# Shaping a minibinder for alpha,alpha-phosphotrehalase

Alpha,alpha-phosphotrehalase is a bacterial enzyme that cleaves trehalose 6-phosphate. The site considered here combines a beta strand, a neighboring helix with hydrophobic side chains, and loops bearing charged residues.

The target sequence, which may be one domain of the enzyme: MANYTAIDPSYGTMADFDALVAEAKARGIRIVLDMVLNHTSTEHEWFRQSLNKESPYRQFYIWRDGEPDALPNNWRSKFGGNAWQWHADSGQYYLHLFAIEQADLNWENPAVRAELKKVCEFWADRGVDGLRLDVVNLISKDQTFPCDLDGDGRRFYTDGPRVHEFLQEMSRDVFTRVT

The starting minibinder, 77 residues long: MVILGRDGDPRFIIEFDPDPDADPADLEILSLSVDDDGTSTARVRYISGRDDELYELTSTFNFDTGDLDFDIREVPR

Structure prediction before any mutation:
């Protein structure tokens, strides 16, 4: 997602979305919006700023030490290949469990969780009746980032130890607003 | 996970993504209910992308407090 609070211009404007919401309400139809909060596009402003080590957005993504020929661990991308992309200017890798253009957010960082809540609140305040949260089981990763000697790494980033905590926080702060 | 609104319509669909190639028939909604006191309860089964085993998720959500509790356990195929 390159911009969580915008409408793709090829589908219309925000005014077109507001008209859709008003028409759906008049007809008694509910609107449920699909949200992927595990990762962003590398075109997202947060990721673009995170390329600078001094940026407050550096810790919005998962950056790990390595060398051009030495990955942080052996985790695999769900789309094939390793899950790490080298960034030469900073001398680190970023994590992407999906495509190289889909950088995983660091849910351990409370600033990330705060910004994601604002995204959900934006759509709730605009009249969205519900949310479908995709790939939520990937948001908590083992923070030691171990090599998986018996697999592709998925047991260390799927159904992780803080998923319950993160969802309860989201529920208290956001889910009560979407009626 | 599915959280129903007070009117019984789905408001939140929280996907524990098992596998991009998973058959949609592997997700099964066992029960959904909303109590008069504003509690939404769900039981679902899904194949976890962690280990490809079958799991059952049971959840409750309270509309007044925002309290969300859920339990995930492996069940036999």
């Amino acid at each position: 997602m390159a911009n969580y609070t915008a409408i793709d211009p090829s589908y219309g404007t925000m005014a077109d979305f507001d008209a859709l919401v008003a028409e759906a309400k008049a007809r008694g139809i509910r609107i449920v919006l699909d949200m992927v909060l595990n990762h962003t596009s590398t075109e997202h402003e947060w990721f673009r700023q995170s390329l600078n080590k001094e940026s407050p957005y550096r810790q919005f993504y998962i950056w790990r030490d390595g060398e051009p020929d030495a990955l942080p661990n052996n985790w695999r991308s769900k789309f094939g290949g390793n899950a790490w992309q080298w960034h030469a200017d900073s001398g680190q890798y970023y994590l992407h469990l999906f495509a190289i253009e889909q950088a995983d957010l660091n849910w351990e960082n409370p600033a990330v969780r705060a910004e994601l809540k604002k995204v959900c609140e934006f759509w709730a305040d605009r009249g969205v009746d519900g949310l479908r949260l995709d790939v939520v089981n990937l948001i908590s990763k083992d923070q030691t980032f171990p090599c998986d000697l018996d697999g592709d790494g998925r047991r260390f980033y799927t159904d992780g130890p803080r998923v319950h905590e993160f969802l309860q926080e989201m529920s208290r702060d956001v889910f009560t607003r979407v009626t | 996970m599915v959280i129903l609104g007070r009117d019984g319509d789905p408001r939140f669909i929280i996907e524990f993504d098992p596998d991009p190639d998973a058959d949609p028939a592997d997700l099964e909604i066992l029960s959904l209910s909303v109590d008069d006191d504003g509690t939404s309860t769900a039981r679902v089964r899904y194949i976890s992308g962690r280990d490809d085993e079958l799991y059952e998720l049971t959840s409750t959500f309270n509309f007044d407090t925002g309290d969300l509790d859920f339990d995930i356990r492996e069940v036999p195929r």

The binder's second strand pairs with the target's strand at Leu131 and Leu133, while its fifth and sixth strands meet the target helix around Leu167 and Phe175. All structures here are modeled, so every effect on binding is a prediction rather than a measurement.

Each design edits the working design, meaning the best binder so far. Edited residues always belong to the binder.

## The paired strands and the neighboring helix

What comes of valine in place of Phe12, glutamate in place of Pro24 and tyrosine in place of Phe61? Phe12 rests against target Leu131, Phe175 and Val178, Phe61 also meets Phe175, and Pro24 has no lasting contact.

Prediction: The combination is computed to be favorable and becomes the working design. Val12 keeps only target Phe175, Glu24 makes no steady contact, and Tyr61 hydrogen-bonds to target Thr179 and the Thr176 backbone. Binder Arg11 and Ile14 gain contacts with target Val178 and Leu167, respectively. The added hydroxyl or reduced crowding may help, but no edit can be credited alone.

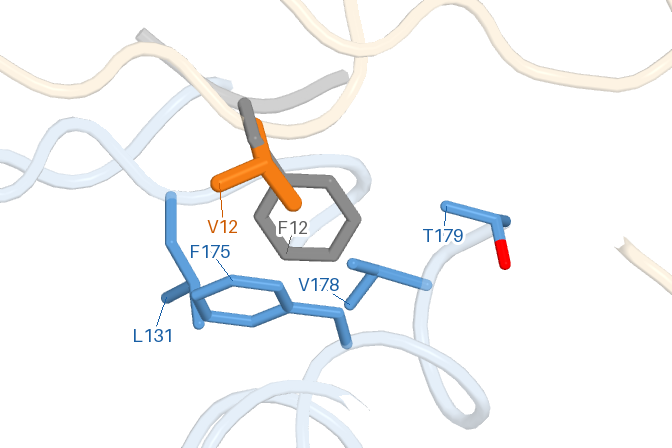
Valine (orange) in place of Phe12 (gray), with target Leu131, Phe175, Val178 and Thr179 in blue. In every panel, a dashed line is a polar contact in that particular model; a bond that most other predictions lack is treated as absent in the text.

What about leucine in place of both Arg6 and Glu15, with phenylalanine in place of Leu68? Arg6 grazes target Thr179, Glu15 joins the strand pairing and forms a salt bridge with target Arg132, and Leu68 lies against target Leu167 and Ser171.

Prediction: Binding is predicted to weaken greatly, and no reliable bound arrangement emerges. A lost salt bridge or a ring crowding the helix could be responsible.

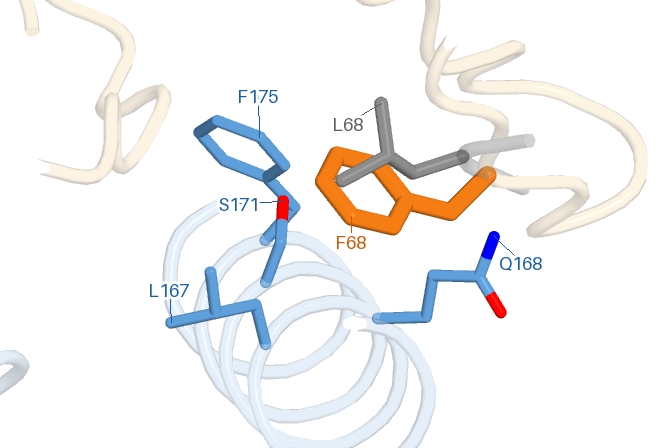
Phenylalanine in place of Leu68, beside target Leu167, Gln168, Ser171 and Phe175.

How does glycine in place of Ile14 fare? This second-strand isoleucine nestles among target Leu133, Val136, Leu167 and Phe175.

Prediction: The edit is computed to be highly unfavorable, leaving the binder's placement uncertain. Glycine probably both empties a hydrophobic cluster and loosens the pairing strand.

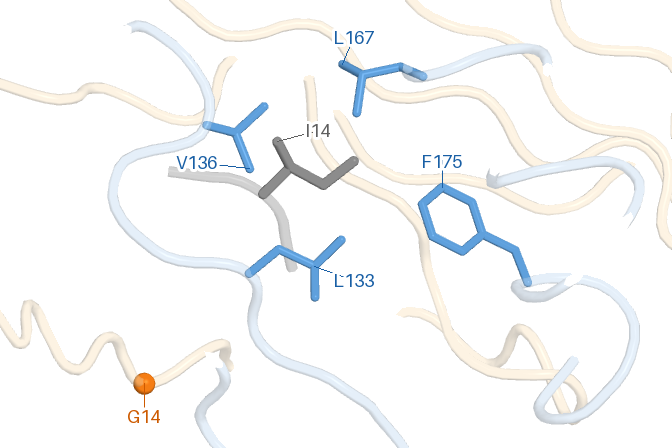
Glycine in place of Ile14, overlaid on the earlier pose with target Leu133, Val136, Leu167 and Phe175.

## The loops and the end of the helix

What follows from glutamine in place of Arg11, histidine in place of Phe63 and glutamate in place of Thr65? Arg11 hydrogen-bonds to the target backbone at Asp129, Leu131 and Val178. In a binder loop, Phe63 leans on target Thr179 and Thr65 skims target Arg172.

Prediction: Together they are predicted to weaken binding sharply, with no dependable model of the complex. Losing arginine's reach may contribute, though the loop edits could matter too.

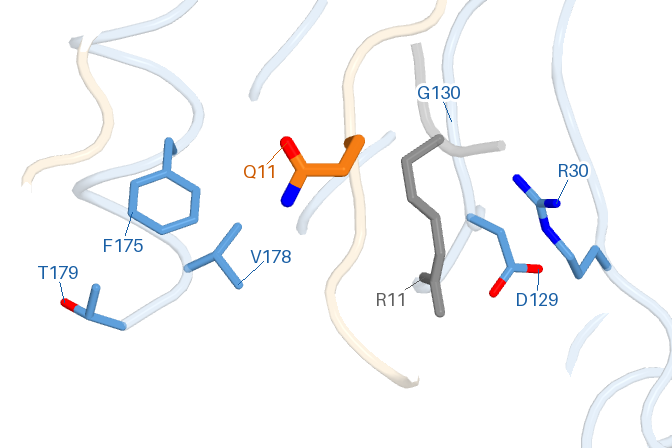
Glutamine in place of Arg11, near target Arg30, Asp129, Val178 and Thr179.

What does proline in place of Ser48 do? This fourth-strand serine hydrogen-bonds to target Asp159.

Prediction: Proline is computed to be very unfavorable, and the binder cannot be placed with confidence. It lacks both the hydroxyl and the backbone amide hydrogen, so it may break that bond and distort the strand.

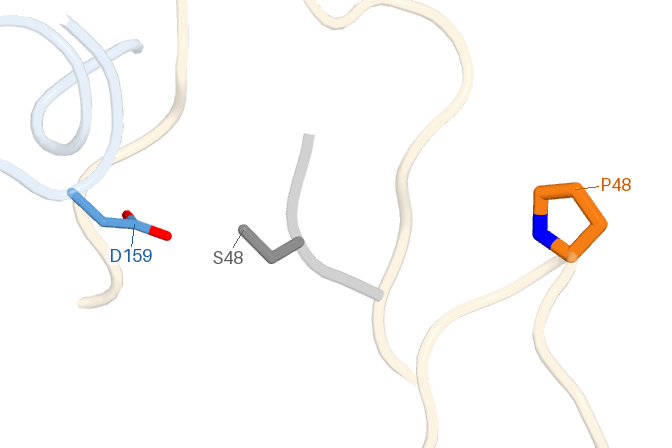
Proline in place of Ser48, overlaid on the earlier pose with target Asp159.

How about tyrosine in place of Ile3, a first-strand residue touching target Phe175?

Prediction: This is predicted to weaken binding. Tyr3 still meets target Phe175, and binder Tyr61 now does too, but Tyr61 lets go of target Thr179 and binder Arg11 loses its bond to target Val178. The larger ring seems to rearrange its neighbors at the expense of hydrogen bonds.

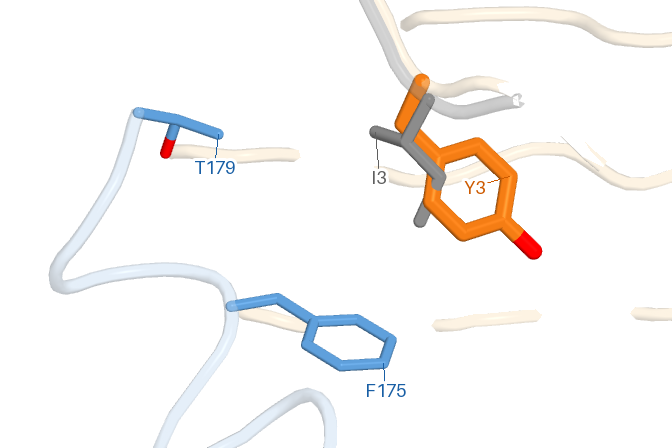
Tyrosine in place of Ile3, beside target Phe175 and Thr179.

What happens with threonine in place of Arg6, the loop residue that brushes target Thr179?

Prediction: The edit is computed to be strongly unfavorable. Thr6 has no steady target contact, but so small a loss does not explain so large an effect.

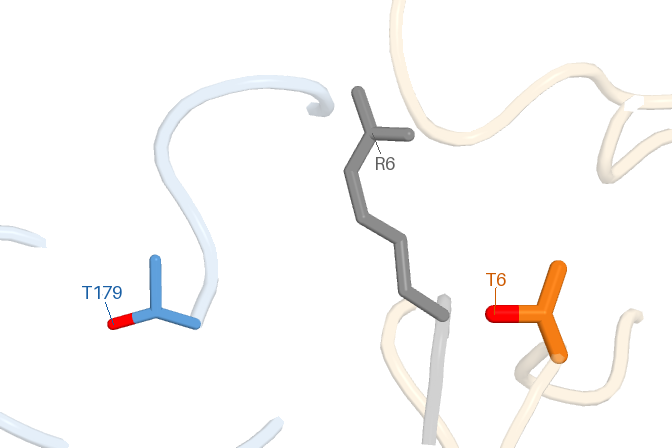
Threonine in place of Arg6, with target Thr179.

What of proline in place of Asp9, phenylalanine in place of Tyr61 and valine in place of Phe70? Asp9 forms a salt bridge with target Arg30, Tyr61 bonds to target Thr176 and Thr179, and Phe70 covers target His164 and Leu167.

Prediction: The set is predicted to weaken binding severely and yields no trustworthy pose. A constrained loop or reduced coverage of the helix is plausible, but the effects cannot be separated.

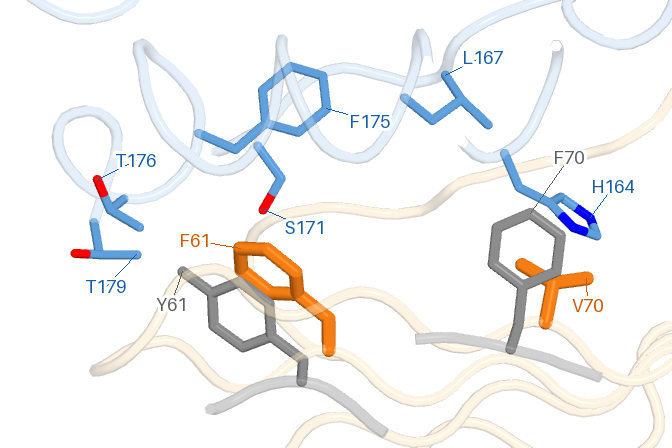
Phenylalanine in place of Tyr61 and valine in place of Phe70, along target His164, Leu167, Phe175 and Thr179.

And tyrosine in place of Asp7, the same loop's other salt-bridge partner for target Arg30?

Prediction: Tyrosine is computed to be highly unfavorable, and the bound position is unresolved. A small, negatively charged side chain probably suits the arginine better than a bulky neutral ring.

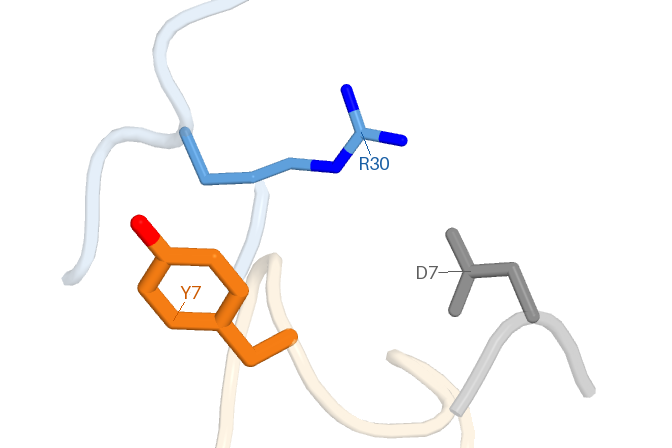
Tyrosine in place of Asp7, overlaid on the earlier pose with target Arg30.

## The hydrophobic center and its surroundings

How does leucine in place of Val12 compare? The valine contacts only target Phe175.

Prediction: Leucine is predicted to weaken binding. It additionally reaches target Leu131 and Leu133, but binder Ile3 loses target Phe175, binder Ile14 loses target Leu167, and binder Arg11 loses its bond to target Val178. Extra bulk here may push neighboring side chains off their partners.

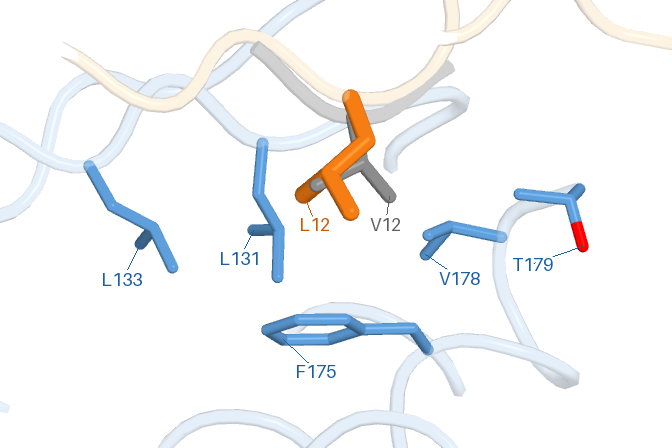
Leucine in place of Val12, among target Leu131, Leu133, Phe175 and Val178.

What results from phenylalanine in place of Gly5, glycine in place of Asp52 and isoleucine in place of Leu68? Gly5 just reaches target Thr179, Asp52 has no stable contact, and Leu68 sits against target Leu167 and Ser171.

Prediction: This design is computed to be very unfavorable, without a convincing bound structure. Removing glycine from a loop and adding it to a strand could disturb the fold, while isoleucine's branching could alter the fit on the helix.

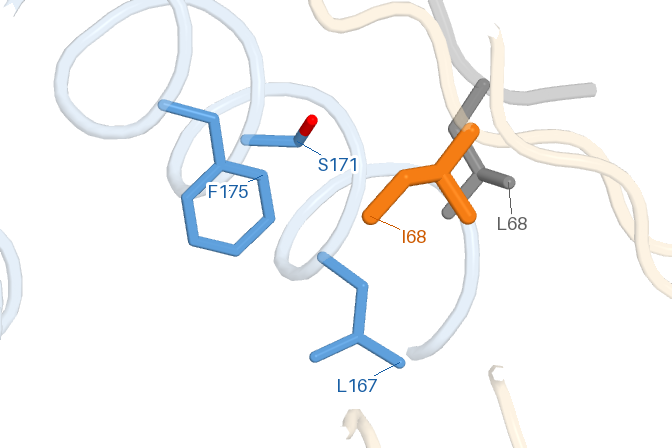
Isoleucine in place of Leu68, beside target Leu167, Ser171 and Phe175.

What does glutamine in place of Leu27 bring? This loop leucine has no persistent contact with the target.

Prediction: The edit is predicted to strengthen binding and is carried into the working design. Gln27 makes no steady contact either, and binder Arg11 loses its bond to the target Asp129 backbone. The contacts do not explain the gain, though a polar residue might suit this loop better.

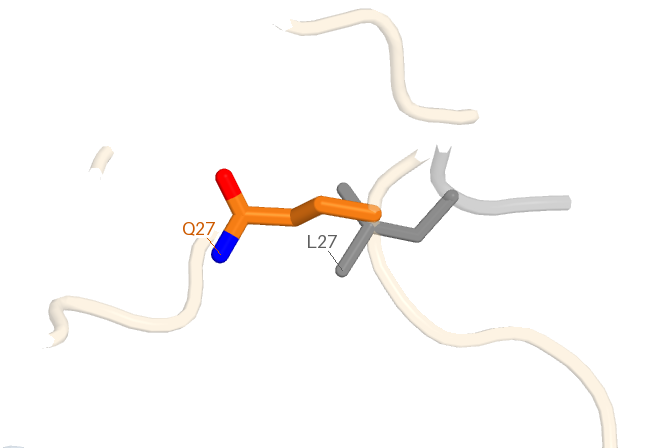
Glutamine in place of Leu27, with no target residue near enough to draw.

What about serine in place of Asp9, threonine in place of Ile13 and phenylalanine in place of Tyr61? Asp9 pairs with target Arg30, and Tyr61 bonds to target Thr179. Ile13 touches target Arg132 and makes backbone bonds to Leu131 and Leu133.

Prediction: The combination is computed to be roughly neutral. Ser9 hydrogen-bonds to target Arg30, Thr13 preserves the isoleucine's contacts, and Phe61 settles against target Phe175, Thr176 and Thr179. Each replacement seems to offer a workable substitute, although gains and losses could cancel. The working design stays as it is.

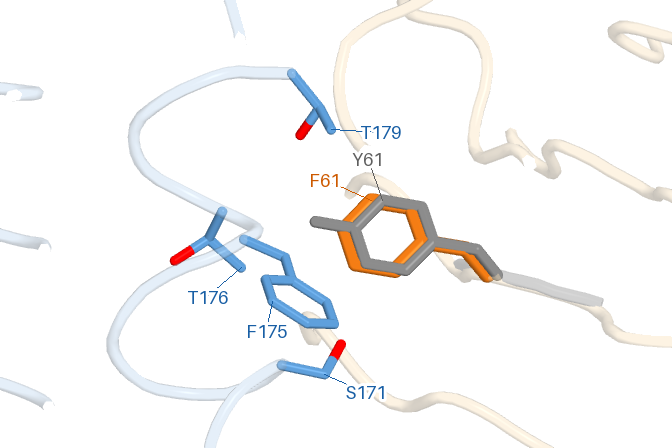
Phenylalanine in place of Tyr61, beside target Phe175, Thr176 and Thr179.

Where do glutamine in place of Val12, leucine in place of Tyr61 and threonine in place of Gly66 lead? Val12 meets target Phe175, Tyr61 holds target Thr179, and the Gly66 backbone bonds to target Ser171.

Prediction: Binding is predicted to weaken greatly, and the binder adopts a different pose. Gln12 moves to target Gly28 and Arg30, Leu61 touches target Phe175 and Thr176, and Thr66 contacts target Gln168, Ser171, Arg172 and Thr176. A polar group in the hydrophobic center, or added bulk against the helix, may drive the shift.

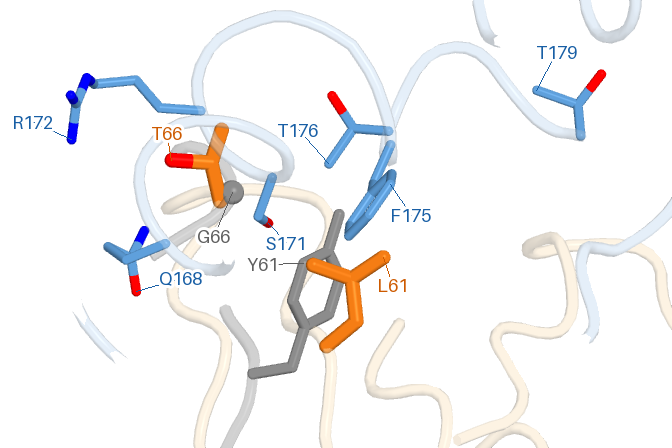
Threonine in place of Gly66 and leucine in place of Tyr61, along target Gln168, Ser171, Arg172, Phe175 and Thr176.

## The rim around target Thr179

What is the effect of tyrosine in place of Phe63, whose ring rests on target Thr179?

Prediction: Binding is predicted to stay about the same, and the edit is not kept. Tyr63 makes the same contact, suggesting that the hydroxyl is tolerated but adds little.

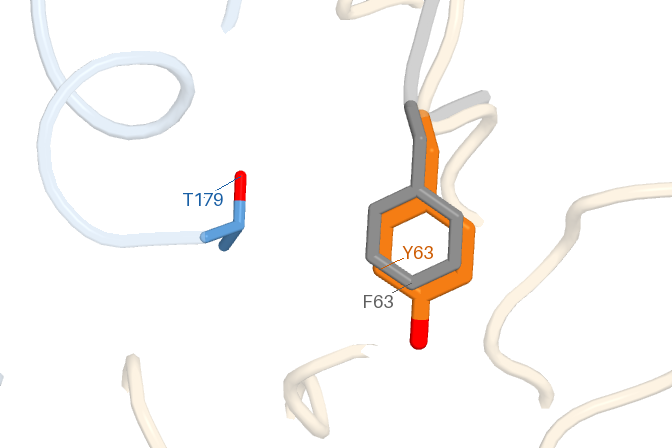
Tyrosine in place of Phe63, beside target Thr179.

How does glutamate in place of Arg11 fare? The arginine lies near the like charge of target Arg30, touches target Val178 and Thr179, and bonds to the target backbone at Leu131 and Val178.

Prediction: Reversing the charge is computed to be strongly unfavorable. Glu11 keeps the strand pairing and target Thr179, but loses target Val178 and forms no salt bridge with target Arg30. Arginine's length and hydrogen-bond donors apparently outweigh any repulsion.

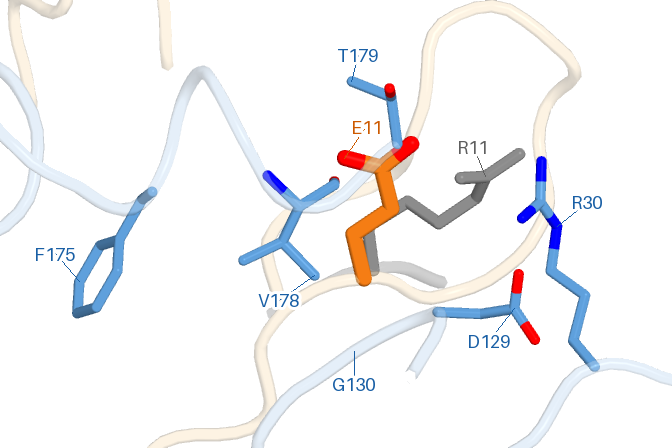
Glutamate in place of Arg11, near target Arg30, Asp129, Val178 and Thr179.

What happens with asparagine in place of Arg11, glutamine in place of Asp17 and serine in place of Leu68? Arg11 spans target Arg30, Val178 and Thr179, Asp17 lightly contacts target Asn137, and Leu68 rests on target Leu167 and Ser171.

Prediction: These edits are predicted to weaken binding substantially, with no credible pose. Shortening Arg11 and removing the hydrophobic bulk of Leu68 could both contribute.

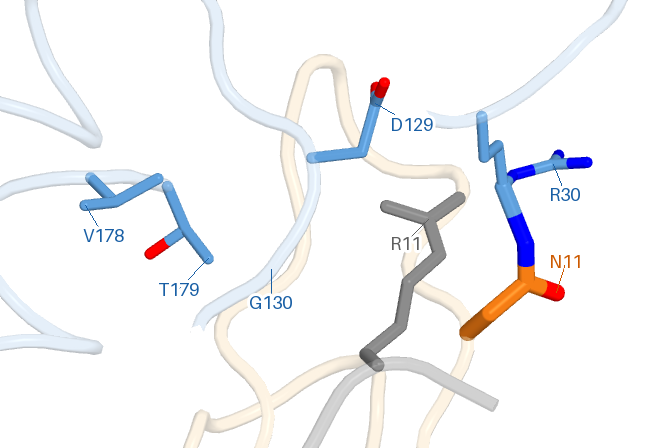
Asparagine in place of Arg11, near target Arg30, Asp129, Val178 and Thr179.

## The whole interface

The best design carries valine in place of Phe12, glutamate in place of Pro24, glutamine in place of Leu27 and tyrosine in place of Phe61. Together these are predicted to strengthen binding greatly over the start, and the interface is modeled with confidence.

Its sequence: MVILGRDGDPRVIIEFDPDPDADEADQEILSLSVDDDGTSTARVRYISGRDDELYELTSTYNFDTGDLDFDIREVPR

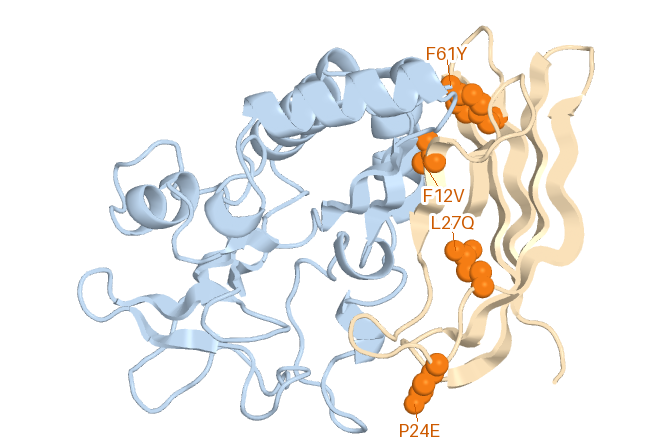
The final complex, with the target pale blue, the binder pale orange and side chains that differ from the start as orange spheres.

The predictions favor a binder strand paired with target Leu131 and Leu133, with hydrophobic side chains around target Leu167 and Phe175. On the binder, that means isoleucine at 14, valine over leucine at 12 and isoleucine over tyrosine at 3. Binder Leu68 and Phe70 cover the helix and Glu15 pairs with target Arg132, though none is edited alone.

At the binder's rim, the predictions favor aspartate at 7 for target Arg30, a long arginine at 11 for target Val178, and serine at 48 for target Asp159. Either phenylalanine or tyrosine appears acceptable at 61 and 63. Arginine at 6 and glutamine at 27 are preferred for reasons the contacts leave open.

They argue against glycine or proline at the strand positions tested, extra bulk at 3 and 12, and reversing a charge merely because a like charge sits nearby.